# Side-chain recognition between a minibinder and a MerR family regulator

The target is a MerR family transcriptional regulator from Clostridium.

Target sequence: MNFSIKEVAEKLNISQYTLRYYEREGLIPSVQRDNNGRRVYTDADLGWLQIVCCMRATGMSISYIKKYVDLCISSKDTLDERRKIMLEQKEIIEEEIKKYTDLLELVNMKLDYYDKKVSKDELKELIIEKKK

Starting minibinder sequence: NIRAFFIKFQKRIEKALDAAIAGSDDDDPEKEEEVIRRFMEKMSPAERKIVEKVAKETGQSEAQALYSMAVSGPMSYVDVLLDFMEEELINFP

Co-folded model of the target and the binder:
């Protein structure tokens, strides 16, 4: 089945500019044009874009996604290299989870202050201690 | 709240670039550059702080940072956002 750029943008909840950007950066195989020069996306193109959107949703950079796509279309066995890209992304996400956990602790310290469980001076000391 | 502000700014850039390409199937780098130039000229101090931080974190120019922010997903630039959120929490006693 064939899709217009507008239909793909709506399906993936991204802008048409972003779809053009992904094409320019080489994140999808070449997209065909109709007789009027309009982009025509196939089911296979949509499958590729869904994978790219999944990787973007994890916060993966455009350059890492490009490396991944290039490895996927390579004639060589690239399983180890693709595994390494995912491992690096896993480590990035794990660090971000830790930073969110630290932020939650700061929020909890402020709630303890608002609930009068700690003084303003104690709150300041707790924040200083946490930053060590 | 800084999170909502960050997302709204990203969406403004994206929408402006999307509007610049409306009705054309071909790339027009000059139209895109004009949009970015106008954003560079009109950024508030808060918006400029964000762009400067993104540019520094990524090793990009400020113009390049605006382009990359326009195509960002909801999980893009989490480190930048978290740094601003931490600063905000620490500085409001």
């Amino acid at each position: 089945m064939n899709f217009s750029i507008k239909e793909v943008a709506e399906k993936l909840n991204i802008s048409q500019y972003t779809l053009r950007y992904y094409e320019r950066e080489g994140l999808i195989p070449s997209v065909q044009r109709d007789n009027n020069g309009r982009r025509v996306y196939t089911d296979a193109d949509l499958g590729w874009l869904q994978i790219v959107c999944c990787m973007r949703a994890t916060g993966m950079s455009i350059s890492y996604i490009k490396k991944y796509v290039d490895l996927c279309i390579s004639s060589k066995d690239t399983l180890d290299e693709r595994r390494k890209i995912m491992l690096e992304q896993k480590e990035i996400i794990e660090e971000e989870i830790k930073k969110y956990t630290d932020l939650l602790e700061l929020v909890n310290m402020k709630l303890d202050y608002y609930d009068k469980k700690v003084s303003k001076d104690e709150l300041k000391e707790l924040i200083i201690e946490k930053k060590k | 709240n800084i999170r909502a502000f960050f997302i709204k700014f990203q969406k403004r850039i994206e929408k402006a670039l999307d509007a610049a390409i409306a009705g054309s199937d071909d790339d027009d780098p000059e139209k895109e550059e004009e949009v970015i130039r106008r954003f560079m000229e009109k950024m508030s101090p808060a918006e400029r702080k964000i762009v400067e931080k993104v540019a520094k974190e990524t090793g990009q120019s400020e113009a390049q940072a605006l382009y990359s922010m326009a195509v960002s997903g909801p999980m893009s630039y989490v480190d930048v956002l978290l740094d601003f959120m931490e600063e905000e929490l620490i500085n409001f006693p």

Every structure and binding outcome described here is computed rather than measured.

## Design 1

D18F+D79A ranks far lower than the starting sequence, which remains the template. In the binder, Asp18 of helix 1 hydrogen-bonds to the backbone of target Gln16 and Tyr17, while Asp79 of helix 5 forms a salt bridge with target Lys99. Neither new side chain can make these bonds, and no reliable complex emerges. The losses may outweigh any relief of repulsion between Asp79 and target Glu96.

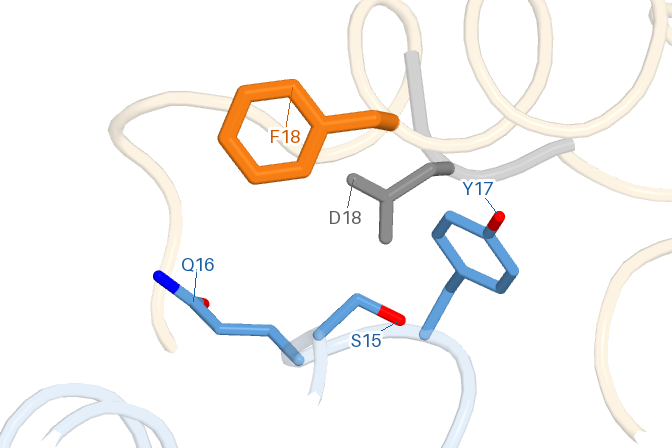
D18F beside target Ser15, Gln16 and Tyr17, with the old side chain gray, the new one orange and target residues blue. These views use one predicted model apiece and draw its polar contacts as dashes; some don't hold up in repeat predictions, and the text doesn't count them.

## Design 2

Predicted binding is essentially unchanged by Y67F+S72N, and the template stays. Binder Phe67, in helix 4, lies against target Tyr17 and Tyr21, where tyrosine only grazed Tyr17, and binder Asn72 gains a backbone hydrogen bond to target Arg56. Losses elsewhere, including the bond from binder Glu14 to target Ser15, may offset these gains.

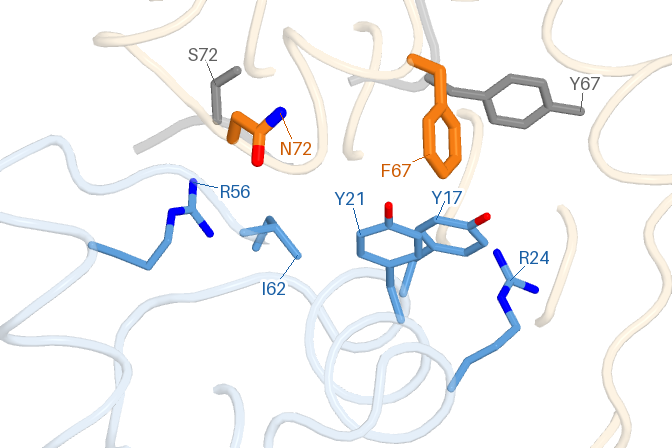
Y67F+S72N with target Tyr17, Tyr21 and Arg56.

## Design 3

I21V+V71A+V78M+E86K is predicted to bind better and becomes the template. The binder's smaller Val21 still meets target Tyr17 and Arg20. Binder Ala71 keeps target Thr18 and Tyr21 but gives up Tyr17 and Arg56, while its neighbors Tyr67 and Ala70 gain contacts with Tyr17, suggesting that less bulk lets helix 4 settle.

In binder helix 5, Met78 retains the contact with target Glu96, and Lys86 rests on target Leu103 while adding a hydrogen bond to the Lys130 backbone. No single change can be given the credit.

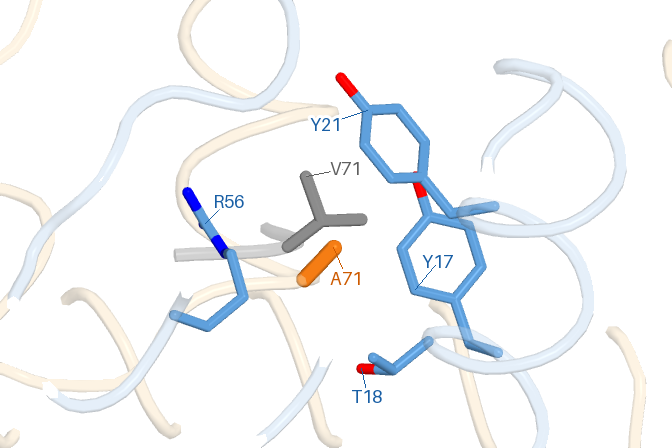
V71A among target Tyr17, Thr18, Tyr21 and Arg56.

## Design 4

The calculation strongly disfavors V21Y+D25Y+E32R+L89F and cannot place the binder with confidence. The changes remove salt bridges from binder Asp25 to target Arg20 and Arg39, and from binder Glu32 to target Arg24. They also put aromatic rings where binder Val21 meets target Tyr17 and binder Leu89 meets target Leu103, Leu106 and Val107. Both lost charge pairing and crowding are plausible causes.

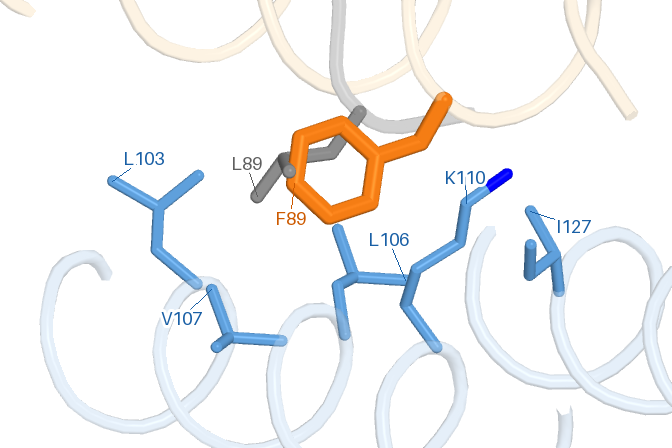
L89F with target Leu103, Leu106, Val107 and Lys110.

## Design 5

With L17V+E32M, predicted binding is sharply reduced, and the binding mode is uncertain. In the template, binder Leu17 and Glu32, from helices 1 and 2, both lean on target Tyr17. The shorter valine may fail to reach that ring, and uncharged methionine cannot replace the salt bridge to target Arg24.

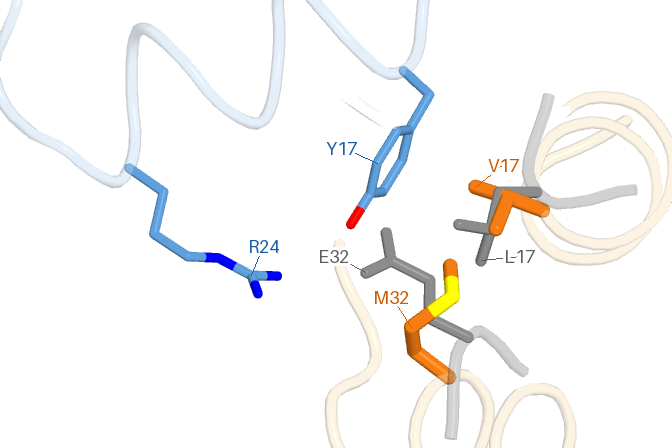
L17V+E32M beside target Tyr17 and Arg24.

## Design 6

E32D+M85R underperforms badly in silico, yielding no dependable complex. Aspartate preserves the charge of binder Glu32 but may be too short to both cover target Tyr17 and pair with Arg24. Arginine introduces a charge where binder Met85 touches the nonpolar target Leu103. Either could account for the result.

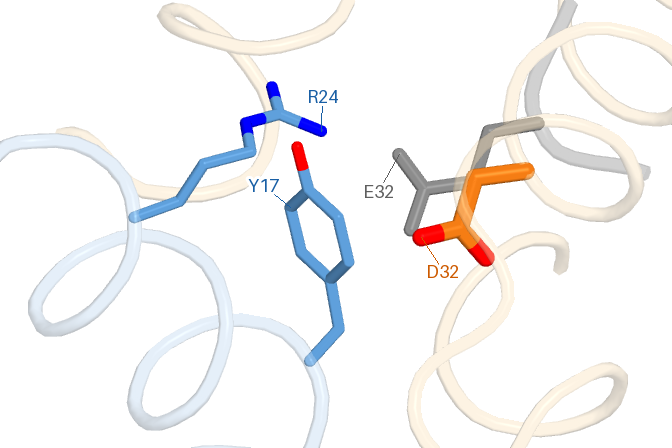
E32D beside target Tyr17 and Arg24.

## Design 7

D18T+K86F is predicted to bind much worse. Threonine lacks the carboxylate that binder Asp18 presents to the backbone of target Gln16 and Tyr17, at the start of a helix, where negative charge is generally welcome. Phenylalanine cannot reproduce the hydrogen bond from binder Lys86 to the target Lys130 backbone. The new contacts are too uncertain to interpret.

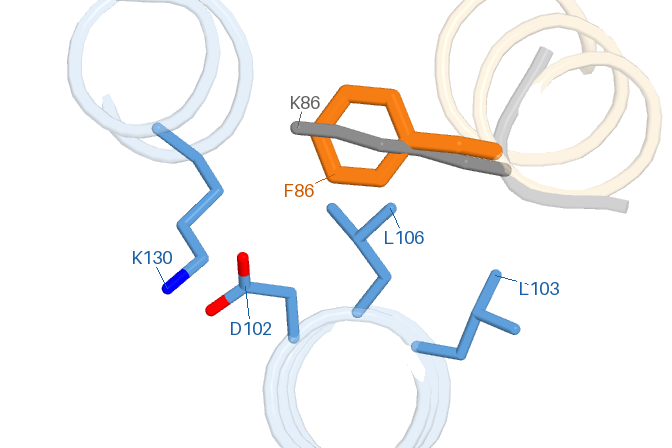
K86F with target Asp102, Leu103, Leu106 and Lys130.

## Design 8

E14D+S72D+D79E+P93Q ranks far below the template, with no well-defined docking. The changes shorten binder Glu14, which bonds to target Ser15, and lengthen binder Asp79, which pairs with target Lys99. They also replace the binder's loop residues Ser72 and Pro93, which bond to target Arg56 and Tyr114 respectively. Altered geometry may be responsible, but the cause cannot be localized.

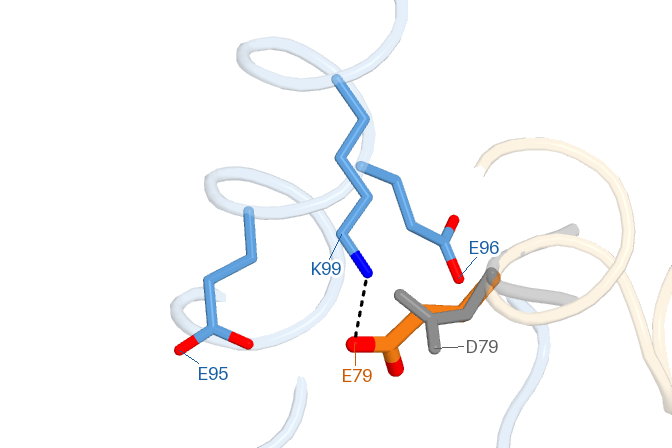
D79E near target Glu95, Glu96 and Lys99.

## Design 9

E32R+F92W is disfavored by the calculation. Binder Arg32 loses the glutamate's contact with target Tyr17 and sets a positive charge beside target Arg24, its former salt-bridge partner. Binder Trp92 keeps the backbone hydrogen bond to target Lys110. The charge reversal is thus the likelier cause, perhaps cushioned by binder Asp27, which leaves target Arg20 and Arg39 to pair with Arg24.

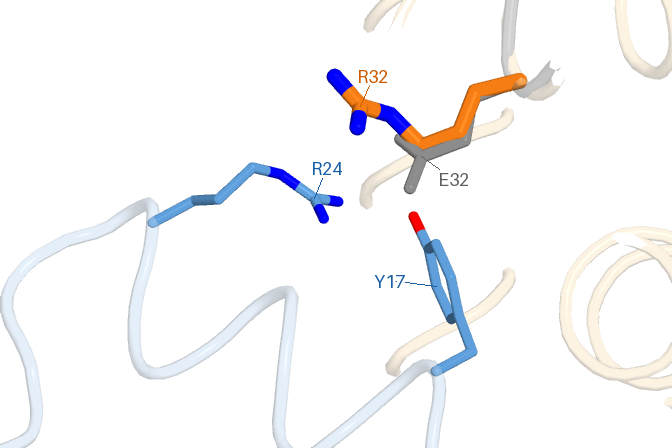
E32R beside target Tyr17 and Arg24.

## Design 10

Predicted binding is greatly reduced by R3I+A71S+M85L+K86E. The binder loses hydrogen bonds from Arg3 to target Tyr100 and from Lys86 to the target Lys130 backbone, and its Asp79 now lies near the like-charged target Glu96. Binder Ser71 and Leu85 keep their predecessors' partners, although a hydroxyl may be costly to bury against target Thr18 and Tyr21.

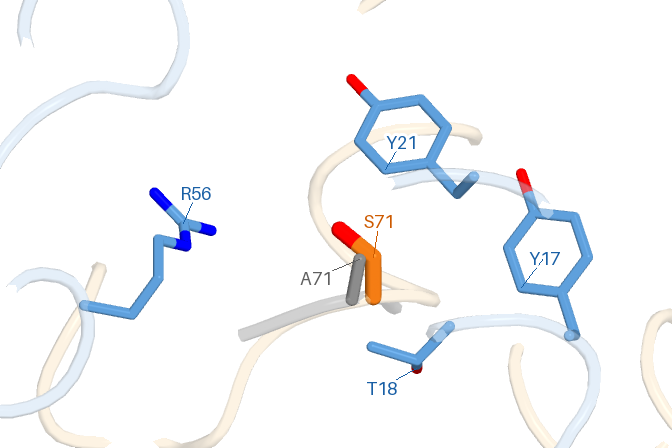
A71S among target Tyr17, Thr18, Tyr21 and Arg56.

## Design 11

E32Q+M78R ranks much lower than the template. Binder Arg78 gains a salt bridge with target Glu96 and hydrogen bonds to the backbone of target Ala57 and Thr58. Binder Gln32, however, loses the bridge to target Arg24 and only brushes Tyr17. The added polar contacts apparently do not compensate, and may carry their own cost in displaced water.

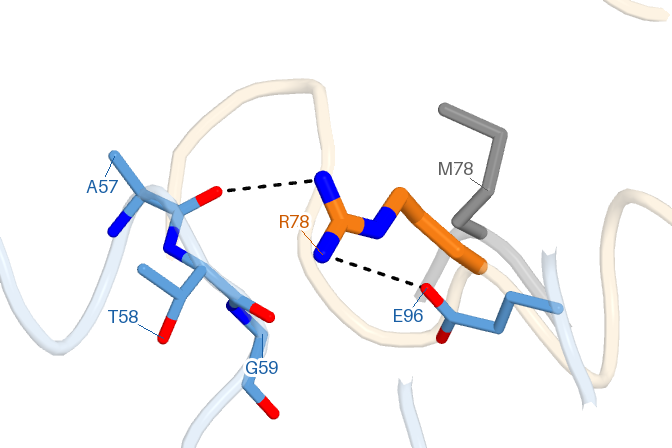
M78R with target Ala57, Thr58, Gly59 and Glu96.

## Design 12

E14D+R48K+L66I+D79S is predicted to bind worse. Binder Ser79 offers target Lys99 a hydrogen bond in place of a salt bridge, and binder Asp14 loses touch with target Ser15. Binder positions 48 and 66 have no persistent target contact before or after. Weaker polar anchoring is a reasonable explanation, though effects on the binder's own fold are also possible.

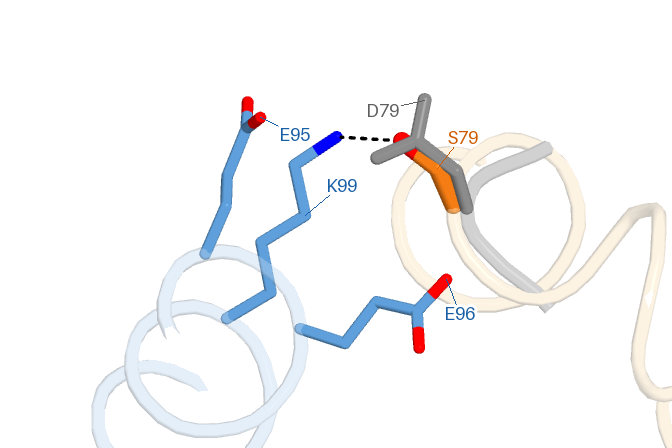
D79S near target Glu95, Glu96 and Lys99.

## Design 13

E32S+M78I+L82A+F92S underperforms in silico. Binder Ser32 gives up target Arg24 and scarcely reaches Tyr17. In binder helix 5, Ile78 shifts from target Glu96 to Tyr100, and Ala82 also loses Glu96 while keeping target Lys99 and Tyr100. These losses seem to outweigh an added hydrogen bond from binder Ser92 to target Lys110.

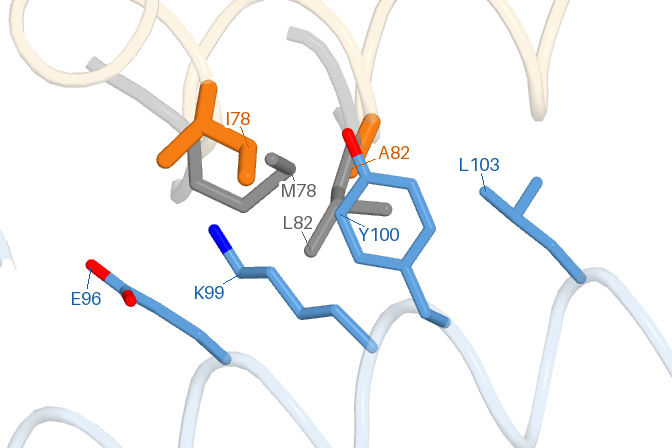
M78I+L82A with target Glu96, Lys99, Tyr100 and Leu103.

## Design 14

The calculation favors E14D+G73H, which becomes the template. Where glycine made no lasting contact, binder His73 extends from its loop onto target Arg56 and Ala57. Nearby, binder Ser72 and Ser76 lose hydrogen bonds to Arg56, and Ser76 gains one to the target Met60 backbone. Binder Asp14 still bonds to target Ser15 but no longer packs against it, so the histidine is the more likely contributor.

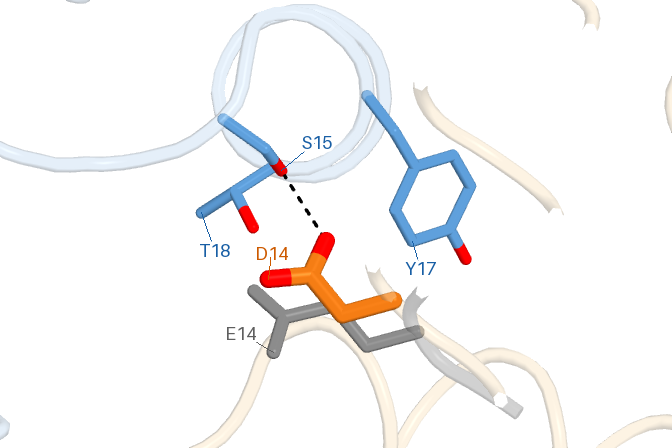
E14D beside target Ser15, Tyr17 and Thr18.

## Design 15

D25E+A71L is predicted to bind far worse, and no trustworthy arrangement is found. In the template, binder Asp25 pairs with target Arg38, and binder Ala71 fits against target Thr18 and Tyr21. Leucine may overfill a site that accepts alanine or valine, while the longer glutamate could disturb the loop's charge pairing.

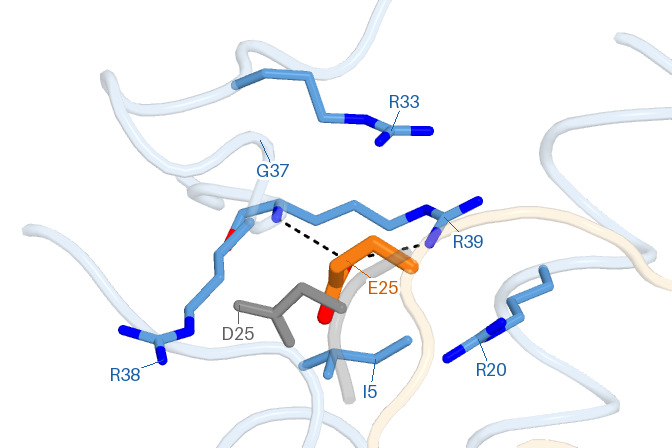
D25E among target Arg20, Arg33, Arg38 and Arg39.

## Design 16

E32I+P93N is strongly disfavored by the calculation. Binder Ile32 maintains contact with target Tyr17 but cannot pair with Arg24. At the binder's end, Asn93 loses proline's slight contact with target Lys110 and Tyr114. The result suggests that nonpolar contact alone is insufficient at binder position 32.

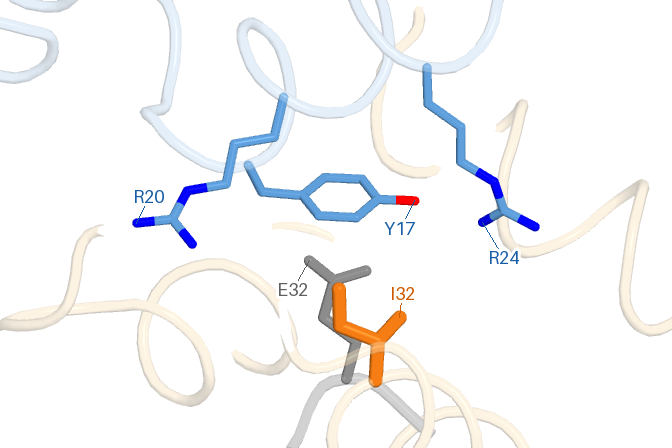
E32I beside target Tyr17, Arg20 and Arg24.

## Design 17

D14E+I90N ranks lower than the template. The restored binder Glu14 bonds to both Ser15 and Thr18 of the target, an apparent gain. Binder Asn90 keeps target Lys131 but loses the nonpolar contact that isoleucine makes with target Ile127, which more readily explains the decline.

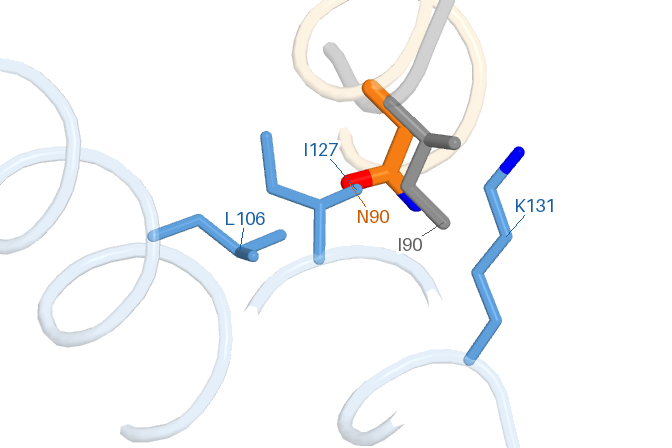
I90N with target Leu106, Ile127 and Lys131.

## Design 18

Predicted binding is improved by M75L+F92S, and both changes are kept. Binder Ser92 retains the backbone hydrogen bond to target Lys110 and adds another through its hydroxyl. Binder Leu75, like the methionine before it, only skims target Ala57 and Gly59, while binder Lys86 gains contact with target Leu106. The serine is a plausible contributor, although it does not rescue design 13.

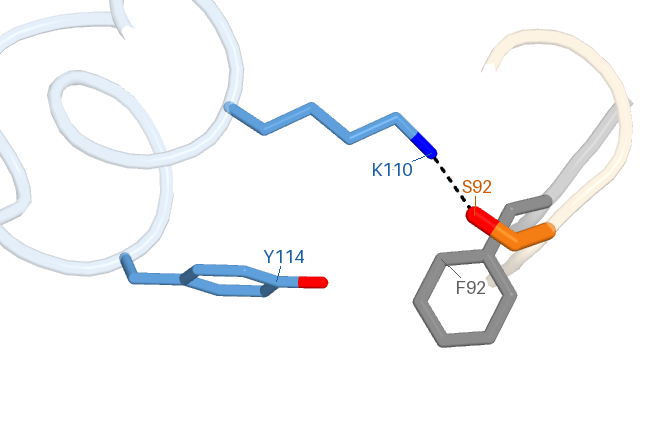
F92S beside target Lys110 and Tyr114.

## Design 19

L17W+D83Q underperforms by a wide margin in silico, leaving the binder's placement unresolved. Tryptophan may be too bulky where binder Leu17 meets target Tyr17, and neutral glutamine removes the salt bridge from binder Asp83 to target Lys99. The two effects cannot be separated.

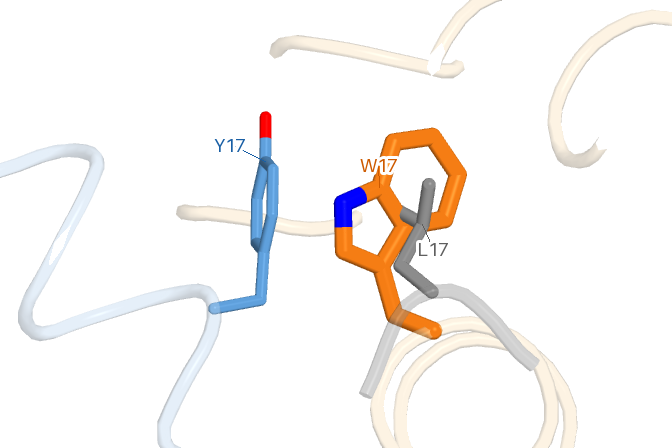
L17W beside target Tyr17.

## The resulting binder

Design 18 is the best overall. It carries E14D+I21V+V71A+G73H+M75L+V78M+E86K+F92S, accumulated through designs 3, 14 and 18. It ranks far higher than the starting sequence, and its interface is predicted with confidence.

Final sequence: NIRAFFIKFQKRIDKALDAAVAGSDDDDPEKEEEVIRRFMEKMSPAERKIVEKVAKETGQSEAQALYSMAASHPLSYMDVLLDFMKEELINSP

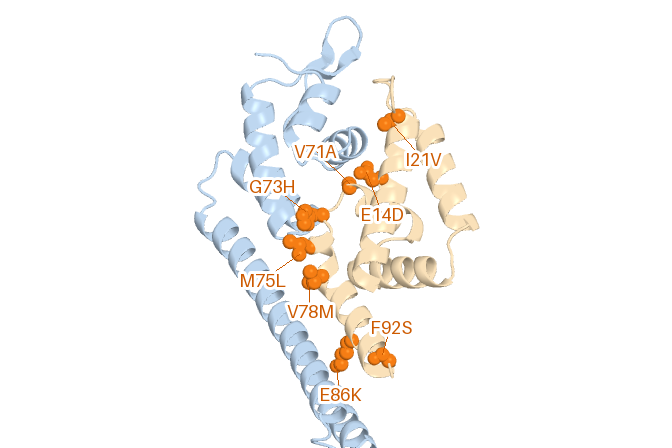
The whole final complex, with the target pale blue, the binder pale orange and side chains that differ from the start as orange spheres.

## What the predictions favor

Because every design combines changes, preferences at individual positions are inferences.

Around target Tyr17, Thr18 and Tyr21, the predictions favor nonpolar binder side chains of modest size: Leu17, Val21, Ala70 and Ala71. Acidic binder residues flank this patch, with Asp14 at target Ser15, Asp18 at the backbone of target Gln16 and Tyr17, and the Asp25 to Asp27 loop facing the target's arginines. The most consistent evidence concerns binder Glu32, which combines contact with target Tyr17 and a salt bridge to Arg24. Every design that replaces it ranks lower.

Along binder helix 5, the favored pattern sets Met78, Leu82, Met85 and Leu89 against the target helix spanning Glu96 to Lys110. Binder Asp79 and Asp83 pair with target Lys99, binder Lys86 lies across target Leu103 and Leu106, and binder Ile90 covers target Ile127. In the binder's loops, His73 adds contact with target Arg56 and Ala57, and Ser92 offers a hydroxyl to target Lys110.

The predictions argue against neutralizing the binder's acids at positions 18, 25, 32, 79 and 83, and even exchanging aspartate and glutamate at 25, 32 or 79 warrants caution. They also disfavor designs with large side chains at binder positions 17, 21 or 71, shortened ones at 17 or 82, or polar ones at 71, 85 or 90.